Engineering a nanobody against a Streptomyces GNAT family N-acetyltransferase

Target sequence: MTNDEVTPAAAAIVARSWQTLLGYGPDRIDPAVPRAAYSHPALRELFPAVSHGVLYLSRCIRYPWTRDIGTAFPQAAGGYRVRRQSDSTLLGVTETAEEAYRLIAAHLPEGCGPAIDGTANDL

Starting nanobody (VHH) sequence: QWQLVESGGGLVQAGGSLRLSCTASGFTFSDLKLGWYRQTAGNEREWVAFIYEGGITSYADSVKGRFTISRDNAKNTVYLQMNSLKPEDTAVYYCAAHDFAIELESWGQGTPVTVSS

In silico complex, binder last:
């Protein structure tokens, strides 16, 4: 399984995905969110995706994706509920995206490294 | 609510070409990751190619250089151009759509491809 580890192709896909998402306007996602995530070296090596205004991060580039990285859910009243979806853990509630991604970066799964050219089943 | 329809499969001689199409309804492609998979009798579905929202592509080693995935967001359609086909490419080909926000995957019914030697 030579292609289920970190590869130049996986790193290129991750880098291009971040470039794409950092260019999104506020109609797709509040730009403060991907900027806050990208400021963390460990997070910008993960595969990012945006769906309905929420930024998700995965340790692999292909479906099924991992869900053990925290996700910051924007709240209508402002701020973020930060949850780890894999076990439904509430990591915290924060006022800013910067605080949310500090919390996410502080709770990365053990052995978390750059996203692999593979699926969650390869981890 | 989500529907994926594959077309373009058939019988082709080794060395030939086919172009598969997959049209989606009930989705917005901009948030989806789209891929082609294939399955032979008695085996699990095998990933073939993937296309990301930025137009970035990834391929299984067995098809690199022969297959090309592309998308047309205006038509909600993903394509698989299959060149230099081999008997080993004989399979039912499935289009799949994946939304990161939900753990739901959507698949078409498949389009059979037979490559005769």
């Amino acid at each position: 399984m030579t292609n289920d580890e970190v590869t130049p192709a996986a790193a290129a896909i991750v880098a291009r995905s971040w470039q794409t998402l950092l260019g999104y306007g506020p109609d797709r996602i509040d730009p403060a969110v991907p900027r806050a995530a990208y400021s963390h070296p460990a997070l910008r090596e993960l595969f990012p995706a945006v769906s309905h205004g929420v930024l998700y991060l995965s340790r692999c580039i292909r479906y099924p994706w991992t869900r053990d990285i925290g996700t910051a859910f924007p709240q209508a009243a402002g701020g973020y509920r930060v949850r780890r979806q894999s076990d439904s853990t509430l990591l915290g509630v924060t006022e800013t995206a910067e605080e949310a991604y500090r919390l996410i970066a502080a709770h990365l799964p053990e052995g978390c490294g750059p996203a692999i050219d593979g699926t969650a089943n390869d981890l | 609510q989500w529907q994926l329809v594959e077309s373009g499969g058939g019988l082709v001689q080794a060395g030939g070409s086919l172009r598969l199409s997959c049209t989606a309804s009930g989705f917005t492609f901009s948030d989806l990751k789209l891929g082609w998979y294939r399955q032979t009798a008695g085996n699990e579905r095998e990933w073939v190619a993937f296309i990301y929202e930025g137009g970035i592509t990834s391929y299984a080693d067995s098809v690199k250089g022969r297959f090309t995935i592309s998308r047309d967001n205006a038509k909600n359609t993903v394509y698989l151009q299959m060149n230099s086909l081999k008997p080993e490419d004989t399979a039912v080909y499935y289009c799949a759509a994946h939304d990161f926000a939900i753990e739901l995957e959507s698949w078409g019914q498949g389009t059979p491809v037979t490559v005769s030697s």

The site on the acetyltransferase includes a helical face (Ala9, Ile13, Arg16, Ser17), strand residues (Phe47, Ala49, Ser51, Tyr56) and loops bearing Tyr24, Arg28, Ile61, Arg62, Tyr63, Trp65, Arg67 and Asp117. The nanobody's CDR1 reaches target Arg28, Phe47 and Trp65, CDR2 spans the helix and the Ile61 loop, and CDR3 covers the region around Tyr56 and Trp65. Residues are numbered sequentially along each chain, without an antibody numbering scheme. All structures and changes in binding are computed, not measured.

Mutant 1. Versus the starting design, our first baseline, D31L/H98W is predicted to be the weaker binder. Leucine at binder position 31 gives up the aspartate's salt bridge to target Arg28 and only grazes Ser51 and His52. Binder Trp98 lies against target Tyr63 and Trp65, as histidine did. The lost charge pair is a plausible cause, though the two mutations are not separated.

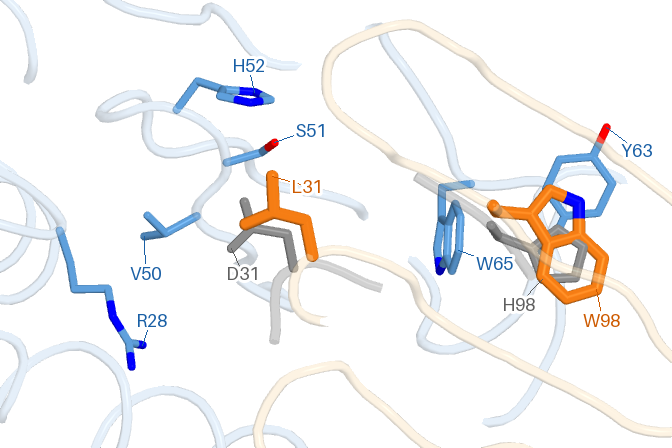
D31L/H98W near target Arg28, Ser51, His52, Tyr63 and Trp65, with old side chains gray, new ones orange and target residues blue. Only one of the repeated predictions is pictured each time, with dashes for its possible hydrogen bonds; the text counts only contacts that most of the models share.

Mutant 2. For F100I/I102R, the prediction is improved binding. Binder Ile100 keeps the phenylalanine's contacts with target Ala49, Tyr56 and Trp65 and its backbone hydrogen bond to Arg67, while exchanging Ser58 for Phe47. Binder residue 102 hardly meets the target before or after, and Glu103 loses its salt bridge to target Arg67. A compact aliphatic side chain may fit this aromatic patch better than another ring. Both mutations enter the baseline.

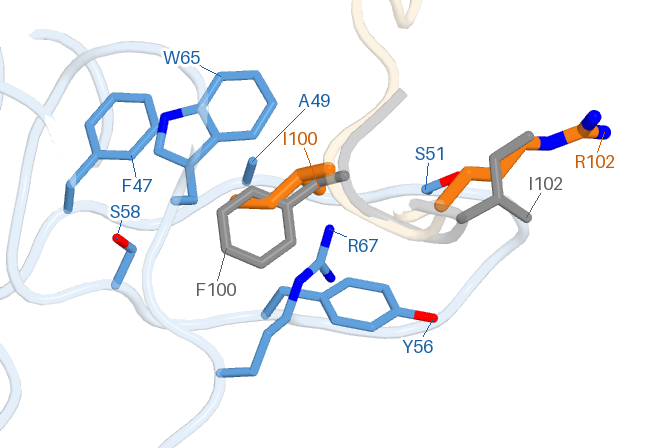
F100I/I102R beside target Phe47, Ala49, Tyr56, Trp65 and Arg67.

Mutant 3. With I100P/A101S, binding is expected to deteriorate. Binder Pro100 retains most of the isoleucine's partners but touches target Ser51 instead of Phe47, and binder Lys33 also leaves Phe47. Binder Ser101 rests on target Tyr56 as alanine did. Reduced coverage of Phe47 may be the cost in this background, and the baseline stands.

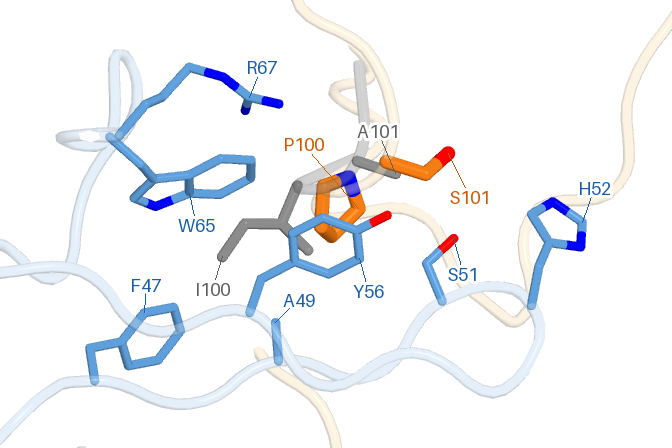
I100P/A101S beside target Phe47, Ala49, Ser51, Tyr56 and Trp65.

Mutant 4. Compared with the baseline, K33A/I100F is modelled as the weaker binder. Shortening binder Lys33 to alanine preserves contact with target Trp65 but not Phe47, although the restored Phe100 reaches both. Binder Asp99 loses its hydrogen bond to target Ser51, while new bonds form to the target backbone at Val50 and His52. The result fits a preference for isoleucine over phenylalanine at position 100, without isolating it.

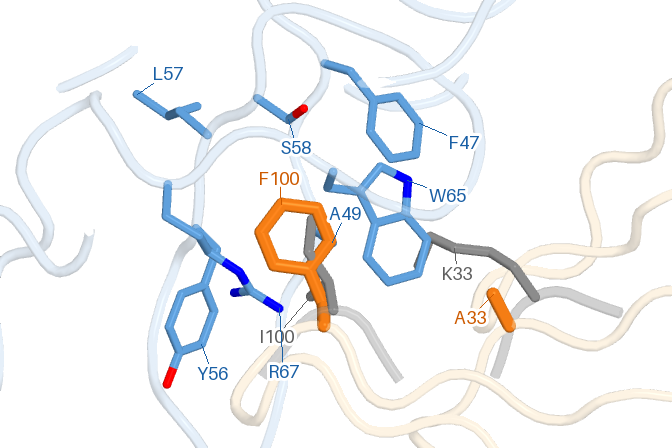
K33A/I100F beside target Phe47, Ala49, Tyr56, Ser58 and Trp65.

Mutant 5. For K33D/E53D/A101G/E103N, the prediction is greatly weakened binding. Binder Asp33 lacks the long methylene chain that lysine laid against target Phe47 and Trp65, and Gly101 lacks the methyl group that met target Tyr56. Binder Asp53 gains a salt bridge to target Arg28, and Asn103 contacts target Arg67. These gains apparently cannot offset thinner packing and a carboxylate near aromatic rings.

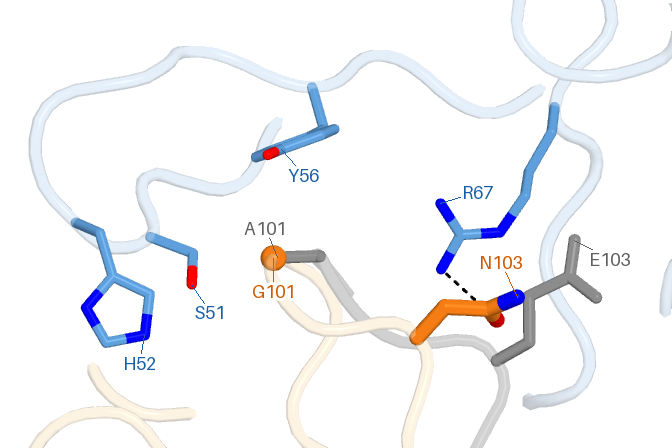
A101G/E103N near target Ser51, His52, Tyr56 and Arg67.

Mutant 6. With F50W/Y52F, predicted binding deteriorates sharply. Binder Phe52 still touches target Ile13, Phe47 and Ile61, but without the tyrosine hydroxyl it makes no hydrogen bond to the Ile61 backbone. The larger binder Trp50 keeps target Arg62 and loses Trp65. The missing bond, the added bulk or both could be responsible.

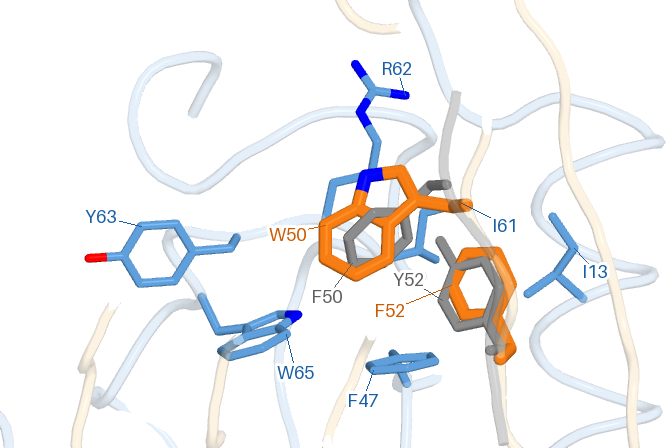
F50W/Y52F beside target Ile13, Phe47, Ile61, Arg62 and Trp65.

Mutant 7. Versus the baseline, S30G/Y59W is predicted to be about as good a binder. Binder Ser30 only brushed target Arg28, so glycine sacrifices little, and neither tyrosine nor tryptophan at binder position 59 holds a lasting contact. Both positions appear peripheral, and neither mutation is kept.

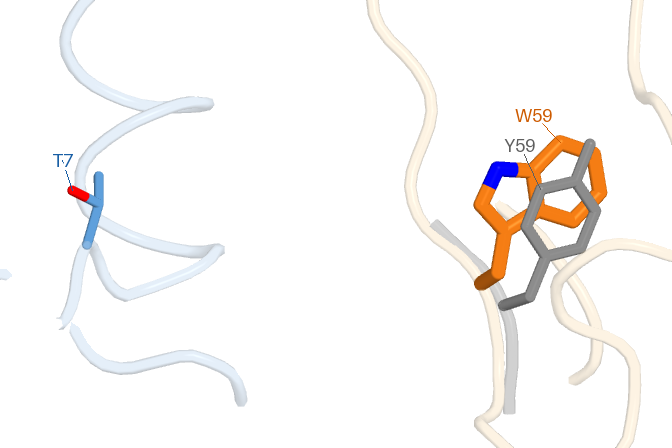
Y59W with target Thr7.

Mutant 8. For D31S/Y52V, the computed result is weaker binding. Binder Ser31 cannot replace the salt bridge to target Arg28. Binder Val52 gives up the tyrosine's packing against target Ile13, Phe47 and Ile61, along with its hydrogen bond. Binder Lys33 now bonds to the target Ile61 backbone instead, which may cushion the loss.

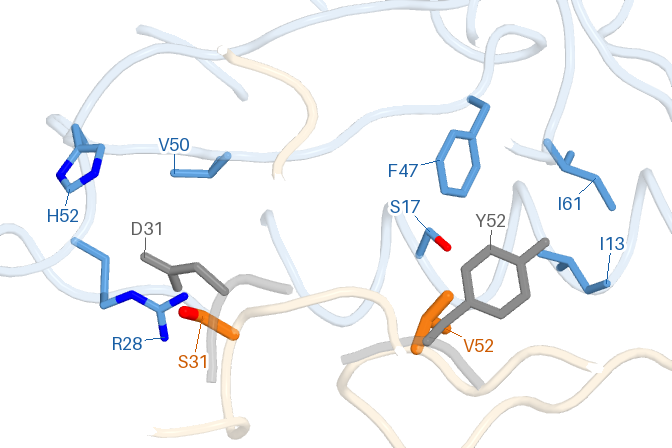
D31S/Y52V near target Ile13, Ser17, Arg28, Phe47 and Ile61.

Mutant 9. With K33T/E103D, binding is expected to improve. Binder Thr33 leaves target Phe47 but stays against Trp65, and Asp103 forms a hydrogen bond to target Tyr63 where glutamate had no stable partner. Binder Asp31 and Glu53 gain bonds to the target backbone at His52 and Val50, although Asp31 loses its salt bridge. Threonine may suit the aromatic surface by offering a methyl group without a charge, but credit belongs to the pair. Both join the baseline.

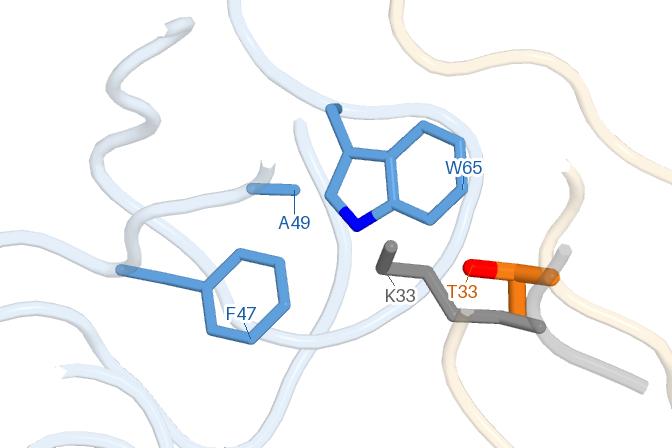
K33T beside target Phe47, Ala49 and Trp65.

Mutant 10. Against the new baseline, I56Q/E105W is predicted to be a far weaker binder. Binder Ile56 had rested on target Ile13 and Arg16, and Glu105 on target Tyr63. The mutant cannot be placed reliably on the target, so its contacts are unknown. Added polarity against the helix and added bulk near Tyr63 are only candidate explanations.

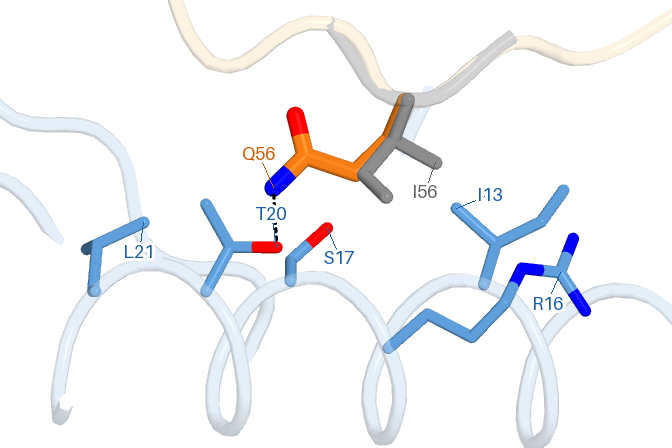
I56Q with target Ile13, Arg16, Ser17, Thr20 and Leu21.

Mutant 11. For D31T/R102N, predicted binding is essentially unchanged. Binder Thr31 loses the aspartate's contacts with target Ser51 and His52, including the bond to the backbone, while Asn102 skims target Arg67 just as arginine did. A new hydrogen bond from binder Glu105 to target Tyr63 may compensate. Neither replaced side chain seems essential here, and the baseline is retained.

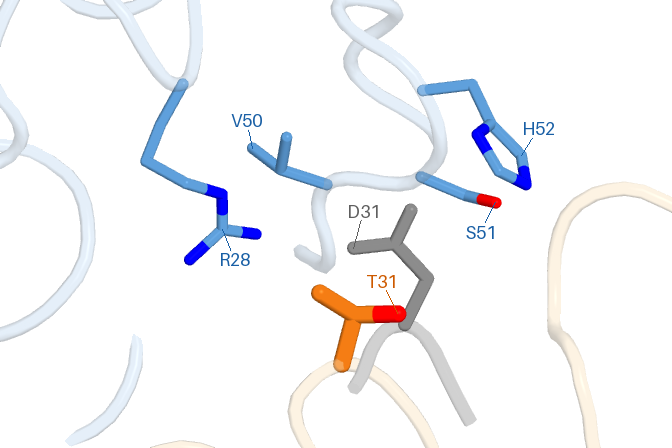
D31T near target Arg28, Val50, Ser51 and His52.

Mutant 12. With F50M/I56M, modelled binding deteriorates. Binder Phe50 lay against target Arg62 and Tyr63, which methionine scarcely reaches. Binder Met56 preserves the isoleucine's contacts with target Ile13 and Arg16. This points tentatively to position 50, where a flat ring offers a broader packing face than a flexible chain.

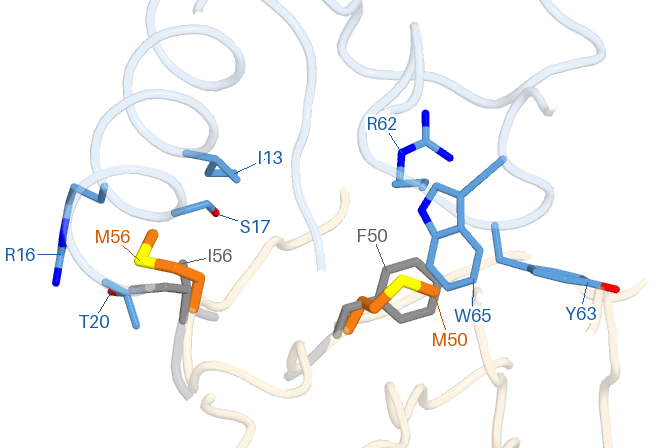
F50M/I56M beside target Ile13, Arg16, Arg62 and Tyr63.

Mutant 13. Versus the baseline, S58Y/H98M/I100P/A101S is predicted to be the stronger binder. Binder Ser58 touched only target Ile13, whereas tyrosine spans Ala9, Ile13, Ile61 and Asp117 and hydrogen bonds to the last. Binder Met98 takes over the histidine's packing against target Tyr63 and Trp65, and Asp103 gains a salt bridge to target Arg67. Binder Pro100 again trades target Phe47 for Ser51, while Ser101 stays on target Tyr56. Since I100P/A101S was unfavorable in mutant 3, the gain probably arises elsewhere, most visibly at Tyr58, though the background has also changed. All four mutations are carried forward.

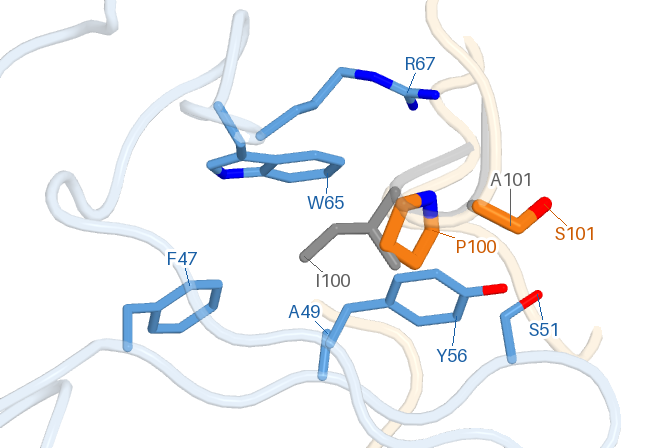
I100P/A101S with target Phe47, Ala49, Ser51, Tyr56, Trp65 and Arg67.

Mutant 14. For Y52N/T57V, the prediction is much weaker binding. Binder Asn52 loses the ring's packing against target Ile13 and Phe47 and the bond to the Ile61 backbone. Binder Tyr58 picks up that bond but lets go of target Ala9 and its hydrogen bond to Asp117. Binder position 57 remains marginal to the interface, so removing Tyr52 is the likelier cause.

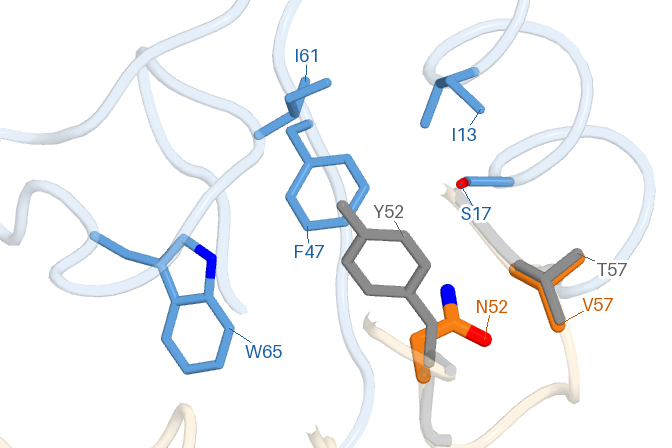
Y52N/T57V near target Ile13, Ser17, Phe47 and Ile61.

Mutant 15. With G55D/E105D, binding is expected to improve. Neither new aspartate makes a lasting contact, and binder residue 105 actually gives up its packing and hydrogen bond with target Tyr63. Binder Leu104 now packs against that tyrosine and bonds to it through the backbone, while Glu53 gains a hydrogen bond to target Tyr24. Other contacts are lost, so the explanation is uncertain and any benefit seems indirect. The baseline takes both mutations.

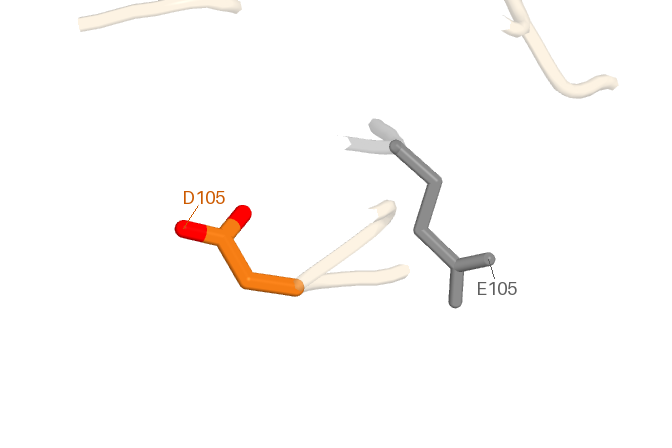
E105D, with the old binder laid onto the new pose and no target residue near enough to draw.

Mutant 16. Compared with this baseline, Y58E/S101G is modelled as a far weaker binder. No dependable bound arrangement emerges, so we can reason only from the old contacts. Glutamate removes the binder ring that covered target Ala9, Ile13 and Ile61, and could bring a negative charge near Asp117. Glycine removes the binder side chain that met target Tyr56.

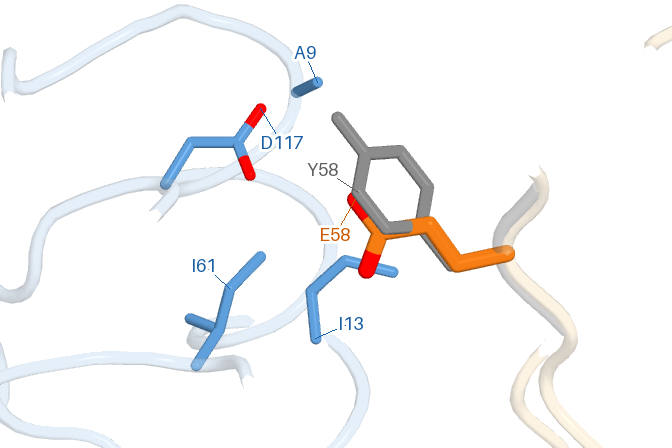
Y58E laid onto the earlier design's pose, with target Ala9, Ile13, Ile61 and Asp117.

Mutant 17. For Y58S/M98H, computed binding is greatly weakened. Both positions return to their starting residues. Binder His98 contacts target Tyr63 and Trp65 just as methionine did, but Ser58 keeps only a glancing contact with target Ile13 out of the tyrosine's whole footprint. This strengthens the case for Tyr58, although a contribution from Met98 is not excluded.

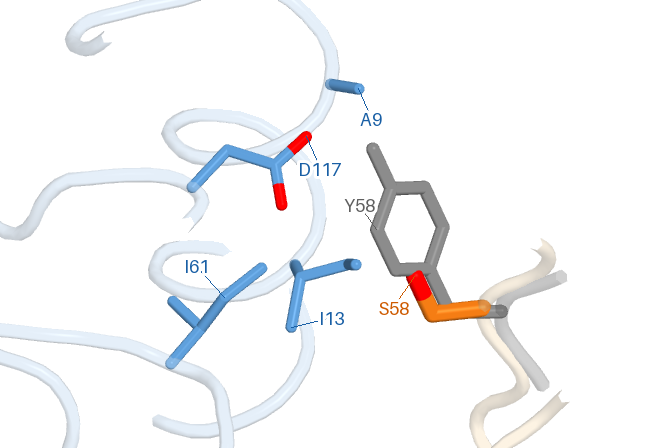
Y58S beside target Ala9, Ile13, Ile61 and Asp117.

Mutant 18. With Y52L/E53W, predicted binding falls steeply. Binder Leu52 retains target Phe47 but loses Ile13 and the bond to Ile61. Binder Glu53 had a salt bridge to target Arg28 and hydrogen bonds to Tyr24 and the Val50 backbone. Tryptophan replaces these with packing against target Leu21, Tyr24 and Ala49. The added hydrophobic contact apparently does not repay the lost polar interactions.

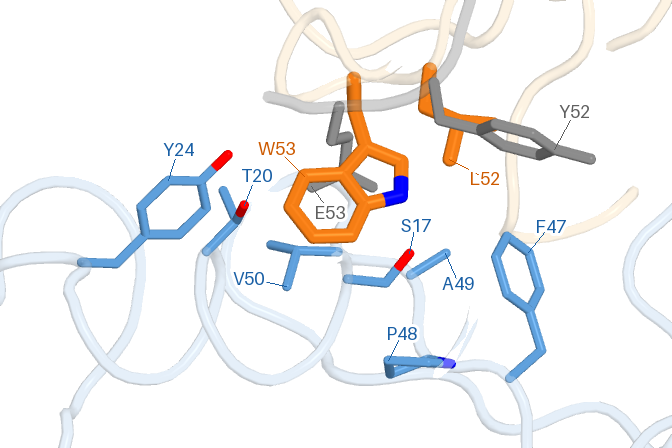
Y52L/E53W near target Tyr24, Phe47, Ala49 and Val50.

Mutant 19. Versus the baseline, T33V/M98E/D99Y/S101M is predicted to be a much weaker binder. It yields no trustworthy model of the complex, so the cause cannot be assigned. In the baseline arrangement, binder Glu98 would put a charge against target Tyr63 and Trp65, and Tyr99 would replace the aspartate bonded to target Ser51. Binder Val33 and Met101 would alter the packing against target Trp65 and Tyr56, respectively.

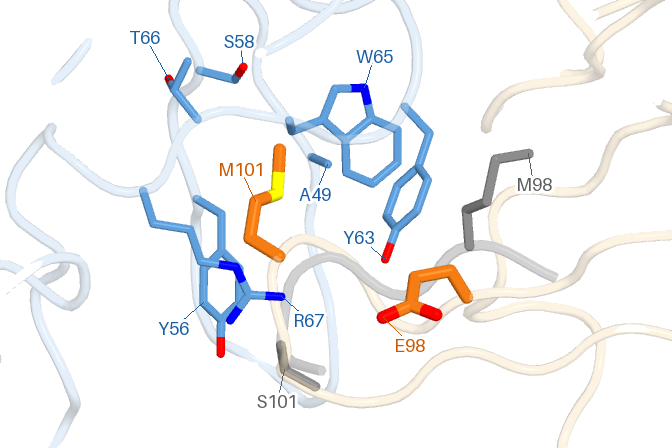
M98E/S101M laid onto the earlier design's pose, with target Tyr56, Tyr63, Trp65 and Arg67.

The best design is mutant 15, which carries K33T/G55D/S58Y/H98M/F100P/A101S/I102R/E103D/E105D relative to the start. It is predicted to bind far better than the starting nanobody, and its interface is modelled with confidence.

Final sequence: QWQLVESGGGLVQAGGSLRLSCTASGFTFSDLTLGWYRQTAGNEREWVAFIYEGDITYYADSVKGRFTISRDNAKNTVYLQMNSLKPEDTAVYYCAAMDPSRDLDSWGQGTPVTVSS

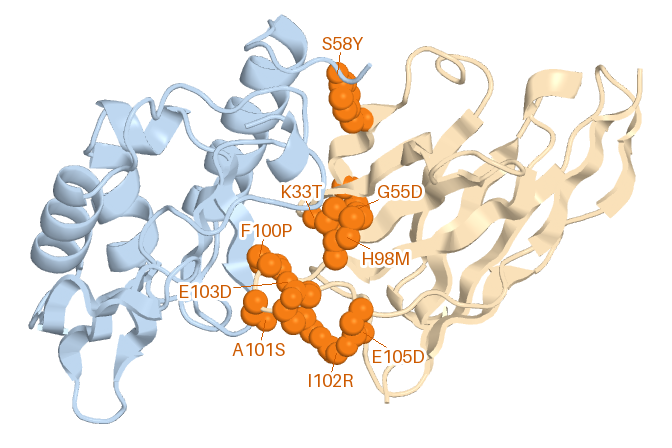
The final complex, with the target pale blue, the binder pale orange and side chains that differ from the start as orange spheres.

What does this target want from a binder? The predictions favor two CDR2 tyrosines that each combine ring packing with a hydrogen bond. Binder Tyr52 covers target Ile13 and Phe47 and bonds to the Ile61 backbone, while binder Tyr58 covers target Ala9, Ile13 and Ile61 and bonds to Asp117. Every mutant that replaces either tyrosine fares worse, though each also carries another mutation. Nearby, the favored designs keep binder Phe50 against target Arg62 and a hydrophobic Ile56 against the target helix.

Over target Tyr56, Tyr63 and Trp65, the predictions favor uncharged binder side chains of modest size, here Thr33, Met98, Pro100 and Ser101, with Ile100 and Ala101 as reasonable alternatives. Acidic residues suit the polar rim: binder Asp31 and Glu53 pair with target Arg28, Asp99 with target Ser51, and Asp103 with target Arg67. Binder positions 30, 59 and 102 appear tolerant of the changes tried. With the caution that all were tested in combination, the changes to avoid are acidic residues at binder positions 33, 58 and 98, glycine at 101, and tryptophan at 50, 53, 98 or 105.